The target was a DUF1905 domain-containing protein from Sphingomonadales. Its binding site lay mainly on strands rich in aromatic side chains, bordered by loops and a stretch of helix. All structures and binding outcomes here came from computation, not experiment.

Target sequence: MSDDAYATTTTLWRWSGGANGGDWFFVTVDGEVGEALSATALMHRLETGRRAGWGSVKVTVQVGETEWRTSAFPSKERGWMVPIKASVRKAEGLIEGEAFALQLKF

Starting binder sequence: SRRVLVRYLRRFLNAFEQLRRAFGFSVEQSIELAVIFVTDEVDDSGISDADRKAFRRLVRRLRRRLEHLDAEEARDLILDFIDVLKSQ

Predicted complex (target, then binder):
Amino acid sequence: MSDDAYATTTTLWRWSGGANGGDWFFVTVDGEVGEALSATALMHRLETGRRAGWGSVKVTVQVGETEWRTSAFPSKERGWMVPIKASVRKAEGLIEGEAFALQLKF
Amino acid sequence: SRRVLVRYLRRFLNAFEQLRRAFGFSVEQSIELAVIFVTDEVDDSGISDADRKAFRRLVRRLRRRLEHLDAEEARDLILDFIDVLKSQ
Repeated sequence: MSDDAYATTTTLWRWSGGANGGDWFFVTVDGEVGEALSATALMHRLETGRRAGWGSVKVTVQVGETEWRTSAFPSKERGWMVPIKASVRKAEGLIEGEAFALQLKF
Repeated sequence: SRRVLVRYLRRFLNAFEQLRRAFGFSVEQSIELAVIFVTDEVDDSGISDADRKAFRRLVRRLRRRLEHLDAEEARDLILDFIDVLKSQ
């Protein structure tokens, strides 16, 4: 079964709870892509039973020329969160609060 | 260096606990996300290749041990790893 690809425009947001090494950055994925993540998580849970009870969905992310594997995490209050590593932010020149294109495959 | 490993394990423990509090993530989700970010910080740091590789090996071992633990058990295990490193 091939992955479906989704595109969205998003912004970085900062979480300072990890202050000892600096801040952590995320994007929130909502709308059609968020709904697709939720459907995928439900399907994985149904297919594997309790083994898939973690709730995260493994994703391939592309921003500009950089593509990497990570996970999308379902937050009760913030929706689907995807961590954006420092190496990606530096390579693509991503700036907190500035919109950029992001593709997810899952 | 053991001092570097202890520093990043303390960072990992703090991250694990704060992710649970901030977002209501499960133990397993919090561990997964803490691993992603702390290893990224280690990789982006100026520490030696040897320390970076040692930390990655330590995290792999720790993740296997953390499977199926509740929050209190996970916290205690991470503290035990820190104590062992400090006592050597």

The binder's first helix lay against target W15 and W24. Its second crossed target F26, F73 and P83, with a connecting loop near target S75. Each variant was built on the best design so far and compared with it.

## Variant 1

The mutations were A to Q at position 22, E to A at 28 and E to Y at 32. The modelled interface deteriorated, and the starting design stayed. Binder Q22 added a hydrogen bond to target W15, and binder A28 and Y32 met target W54. The tyrosine kept a hydrogen bond to target S71 but lost the glutamate's bond to S56 and salt bridge to K58, perhaps outweighing those gains.

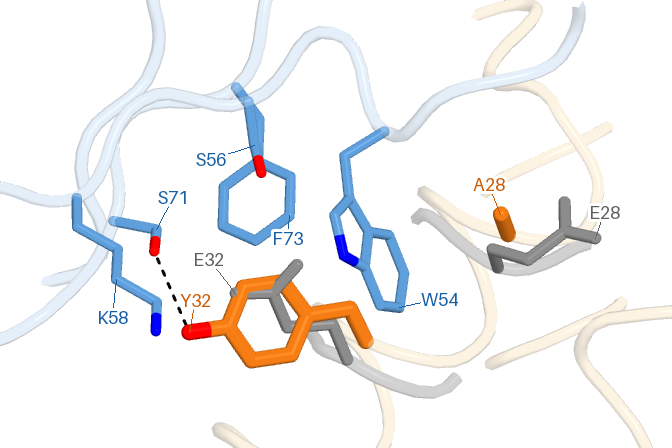
E to Y at position 32 and E to A at 28 near target W54, S56, K58 and S71, with old side chains gray, new ones orange and target residues blue. The close-ups each come from a single predicted structure, whose polar contacts are dashed; only those that persist from model to model count as bonds in the text.

## Variant 2

Changing E to D at position 28, E to K at 32 and F to N at 37 left predicted binding about the same, and nothing was carried forward. Binder K32 lost the links to target K58 and S71 but still hydrogen-bonded to S56, suggesting that the negative charge was dispensable. Binder N37 retained target W24 while releasing F26 and P83, and binder D28 hardly reached the target.

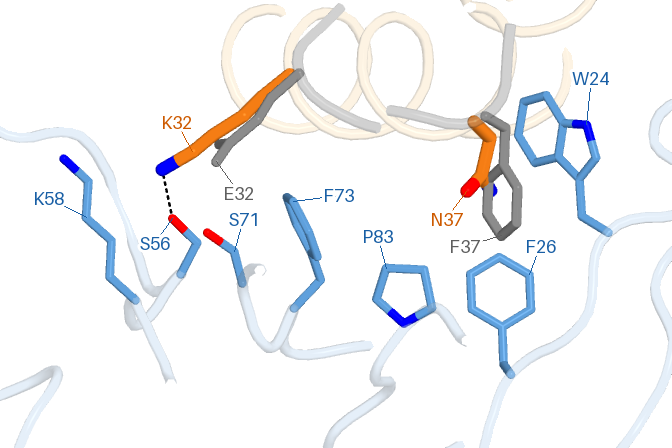
E to K at position 32 and F to N at 37, with target W24, F26, S56 and K58.

## Variant 3

With F to M at position 23, Q to L at 29 and L to F at 33, the binder was far less likely to bind, by the model, and was discarded. At the end of the first helix, methionine kept target W15 and M81 but lost W13 and R78. Binder L29 traded a hydrogen bond for packing, and binder F33 kept the leucine's partners. Hydrogen bonds to target W24 and A86 also vanished elsewhere, so the cause could not be localized.

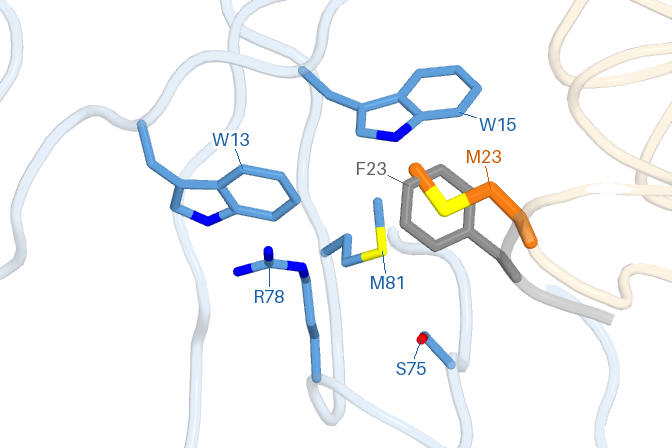
F to M at position 23 among target W13, W15, R78 and M81.

## Variant 4

This variant combined R to Q at position 11, L to F at 33 and F to L at 37. The modelled interface improved, making it the best design so far. Binder F33 reached target M81 as well as F26, F73 and P83, while binder L37, a helical turn away, still covered target W24 and F26. Moving the ring may have suited this hydrophobic patch, though the credit was shared. Binder Q11 largely withdrew from the target, and binder D44 gained hydrogen bonds to the backbone of target A86 and S87.

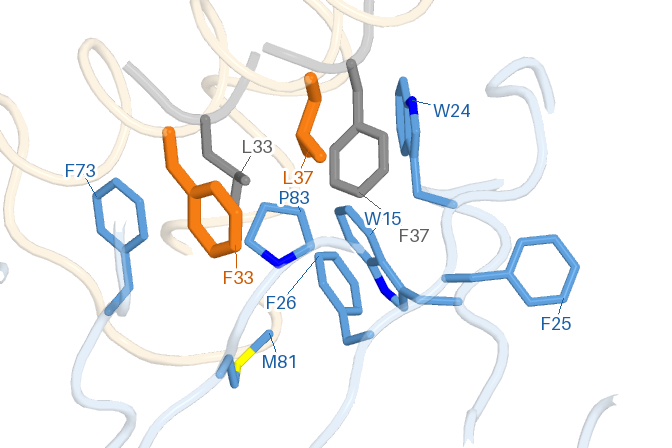
L to F at position 33 and F to L at 37 against target W24, F26, F73, M81 and P83.

## Variant 5

A to V at position 15, F to W at 23 and E to G at 32 were expected to hurt greatly and were dropped. Binder V15 gained packing against target W15 and W24, and binder W23 kept the phenylalanine's partners. Glycine, however, gave up the hydrogen bond to target S56 and most contact with F73. It also tends to destabilize helices, making it a plausible culprit.

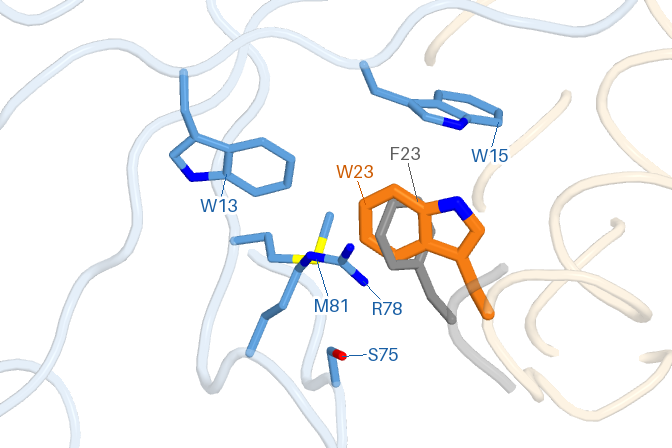
F to W at position 23 beside target W13, W15, R78 and M81.

## Variant 6

The mutations were N to L at position 14 and E to I at 32. Predicted binding fell sharply, and neither was kept. Binder N14 had hydrogen-bonded to the backbone of target G17, and binder E32 to target S56. Hydrophobic side chains could do neither. Isoleucine lay against target G53, W54 and F73, but this packing apparently could not compensate.

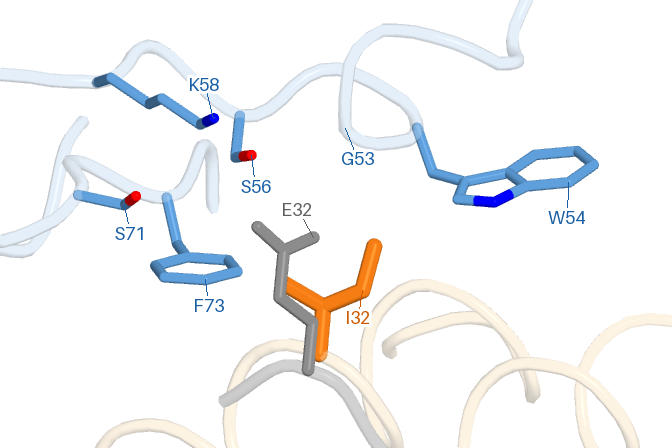
E to I at position 32 near target G53, W54, S56 and F73.

## Variant 7

After Q to R at position 11, A to G at 22 and E to D at 28, the model rated the binder less likely to bind, so the best design so far stood. The restored arginine met target W24 again, and the aspartate met W54. Glycine removed the methyl group that had rested on target W15, and binder L19 lost that ring too. Thinner coverage of the tryptophan may have been the cost.

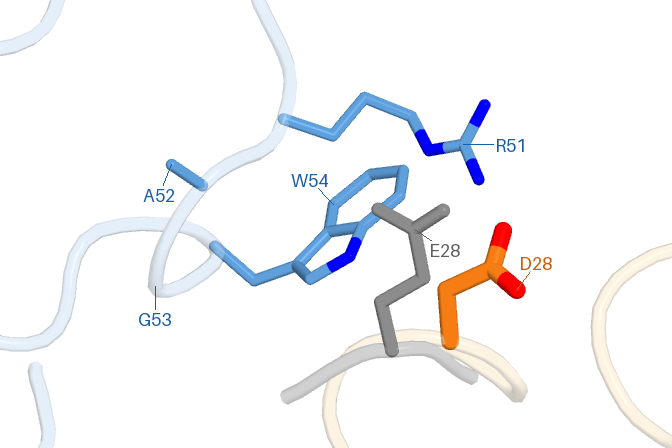
E to D at position 28 beside target R51, G53 and W54.

## Variant 8

F to Q at position 25, Q to L at 29 and E to D at 32 worsened the modelled interface and were set aside. In the binder's loop, F25 had covered target F73, P74, S75 and M81, whereas glutamine offered only a hydrogen bond to the P74 backbone. Binder L29 settled against target G55, F73 and P74, but the aspartate, probably too short, lost the bond to target S56.

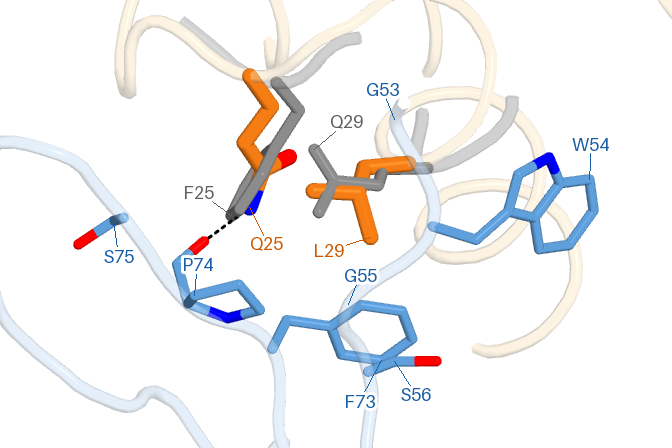
Q to L at position 29 and F to Q at 25 near target G55, F73, P74 and S75.

## Variant 9

Next came Q to L at position 18, L to I at 19 and Q to R at 29. They were expected to hurt badly and were not retained. Each new side chain had the same neighbours as the old, with arginine merely grazing target W54, G55, F73 and P74. Binder F25 lost target M81 and binder F33 lost target P83, but the contacts did not explain so large a drop.

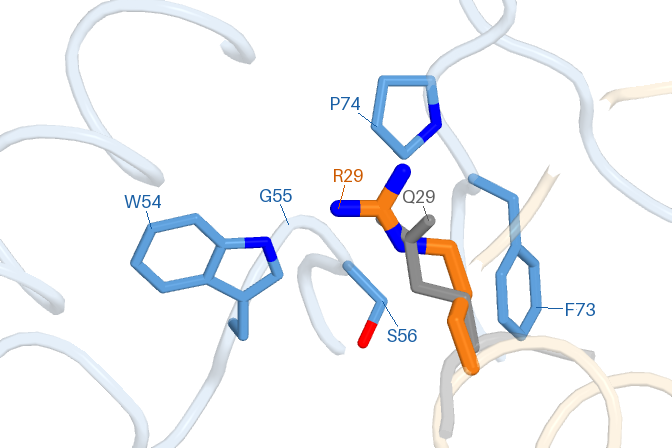
Q to R at position 29 near target W54, G55, F73 and P74.

## Variant 10

L to G at position 19 and Q to L at 29 made the binder more likely to bind, by the model, and gave a new best design so far. Where glutamine had only brushed the surface, leucine nestled against target S56, F73 and P74, a largely nonpolar spot. Glycine gave up target W15, but binder Q18 now hydrogen-bonded to that tryptophan and reached target W24. Binder E32 regained a bond to target S71. Since L29 had also appeared in variants 3 and 8, any benefit seemed to depend on its surroundings.

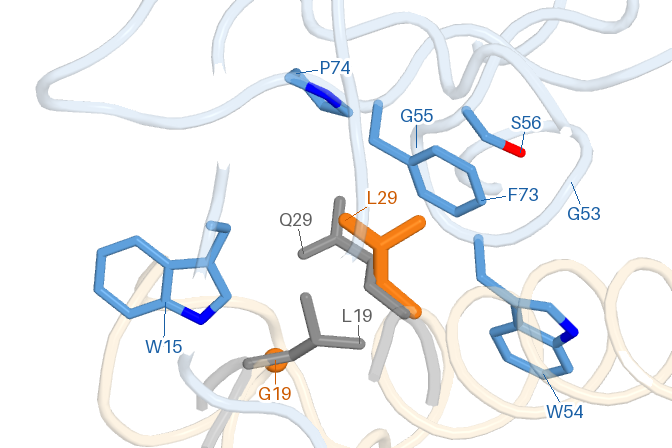
Q to L at position 29 and L to G at 19, with target W15, S56, F73 and P74.

## Variant 11

This variant carried Q to Y at position 18, A to T at 22 and F to L at 23. The modelled interface held roughly level, and the mutations were not adopted. Tyrosine packed against target W15 in place of a hydrogen bond, while threonine left that ring. Leucine lost target W13, W15 and R78 but kept M81 and met S75, adding a hydrogen bond through its own backbone. These exchanges may have balanced out.

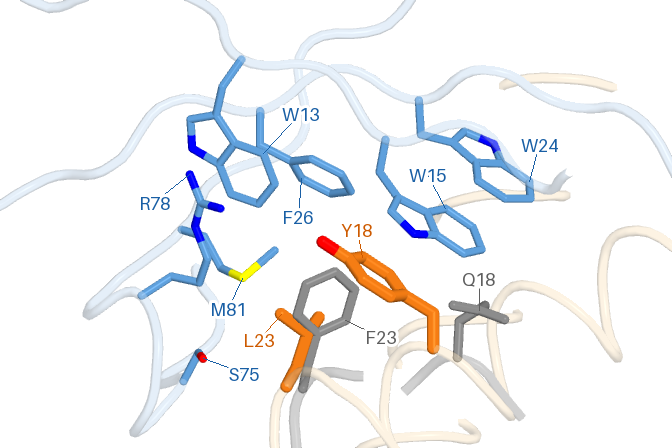
F to L at position 23 and Q to Y at 18 near target W13, W15, S75 and M81.

## Variant 12

With E to P at position 32, F to L at 33 and D to H at 40, the modelled interface deteriorated severely, and the variant was abandoned. Proline removed the hydrogen bonds to target S56 and S71 and, lacking an amide hydrogen, probably strained the second helix. The smaller leucine no longer reached target F26. Histidine added contact with target P83 but removed a negative charge beside K85.

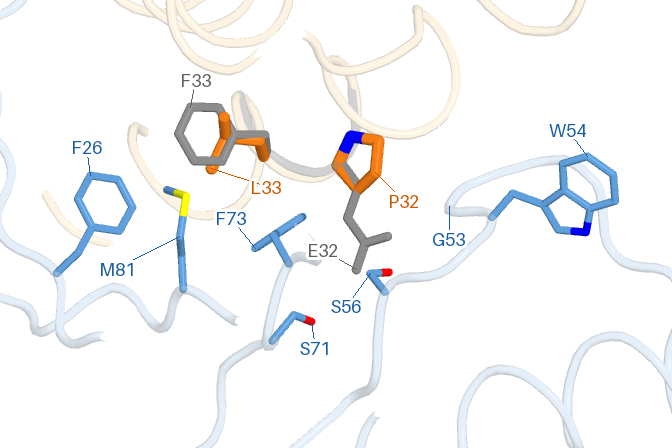
E to P at position 32 and F to L at 33 near target F26, S56, S71 and F73.

## Variant 13

F to V at position 25, E to G at 32 and F to W at 33 left the binder much less likely to bind, by the model, and none was kept. Valine lost target F73 and S75, and glycine lost the bonds to both target serines, S56 and S71. Tryptophan spread onto target W15 and M81, while binder F23 lost target W13, W15 and R78, possibly displaced by the larger ring.

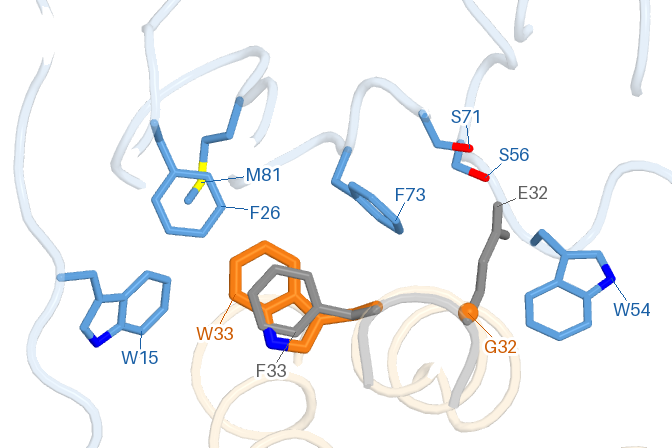
F to W at position 33 and E to G at 32 with target W15, F26, S56, F73 and M81.

## Variant 14

The pair F to Y at position 25 and F to N at 33 was expected to hurt, and it went no further. Tyrosine stayed on target F73 and exchanged S75 for P74, hydrogen-bonding to its backbone. Asparagine kept target F73 but lost F26. A small polar group in that hydrophobic patch seemed the likelier liability, although neither mutation was tested alone.

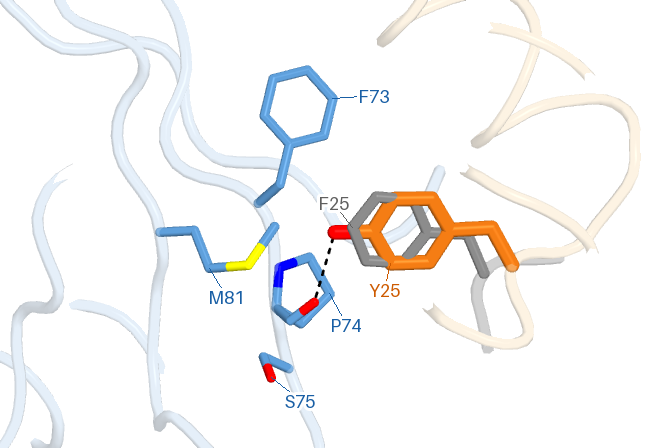
F to Y at position 25 near target F73, P74 and S75.

## Variant 15

R to Q at position 10 and F to M at 25 made little difference to predicted binding, so the best design so far remained. Position 10 had no lasting target contact with either residue. Methionine lost target S75 but still lay on F73, suggesting that a long nonpolar side chain could stand in for the ring.

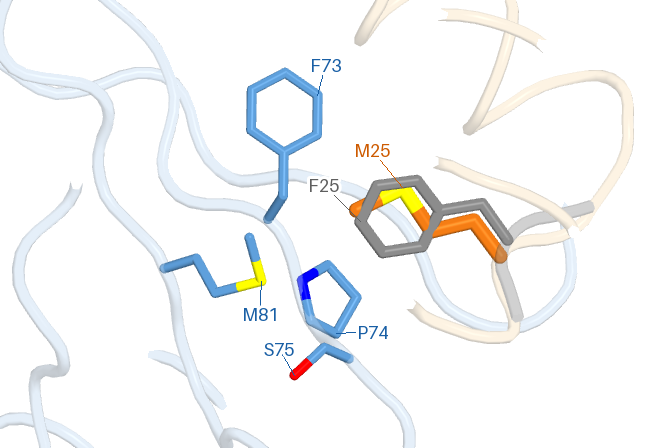
F to M at position 25 beside target F73 and S75.

## Variant 16

The mutations were N to A at position 14 and Q to R at 18. The modelled interface deteriorated, and both were rejected. Position 14 stayed peripheral. Arginine lay along target W15, S16 and G17 and bonded to the S16 backbone, but lost the glutamine's hydrogen bond to W15 and contact with W24. Binder F23 also lost target W13 and R78, which may have contributed.

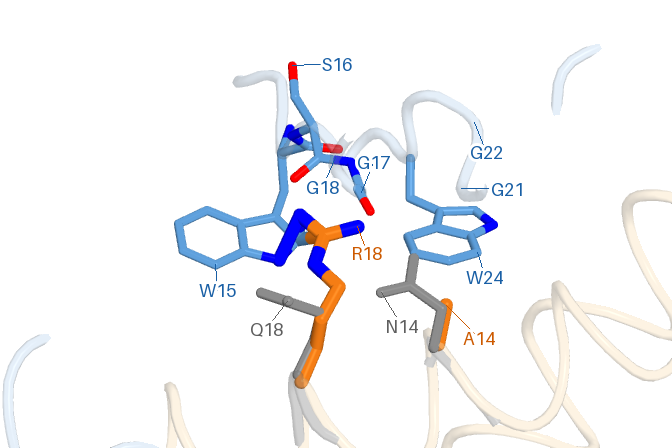
Q to R at position 18 and N to A at 14 near target W15, S16, G17 and W24.

## The resulting design

Variant 10 was the best overall, with a confidently modelled interface and better predicted binding than the start. It carried forward binder Q11, G19, L29, F33 and L37.

Final binder sequence: SRRVLVRYLRQFLNAFEQGRRAFGFSVELSIEFAVILVTDEVDDSGISDADRKAFRRLVRRLRRRLEHLDAEEARDLILDFIDVLKSQ

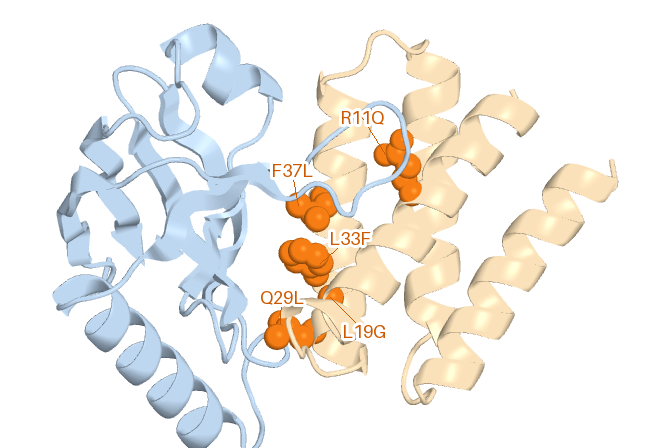
The final complex, with the target pale blue, the binder pale orange and side chains that differ from the start as orange spheres.

Although mutations always came in groups, the predictions favored a hydrophobic second-helix face: binder L29, F33, I36 and L37 over target W24, F26, F73, P74 and P83. Within it, position 32 appeared to need a long polar side chain reaching target S56. Glutamate served and lysine was tolerated, while every replacement that lost this bond accompanied a poorer prediction. Binder D40 and D44 met target K85, A86 and S87.

Around target W15, the predictions favored binder Q18, a small A22 and F23, with leucine tolerated at 23 in one combination. At position 25 they favored phenylalanine or methionine against target F73. They argued against glycine or proline at 32, short or polar side chains at 25, replacing F33, and adding packing at the expense of the hydrogen bond to target S56.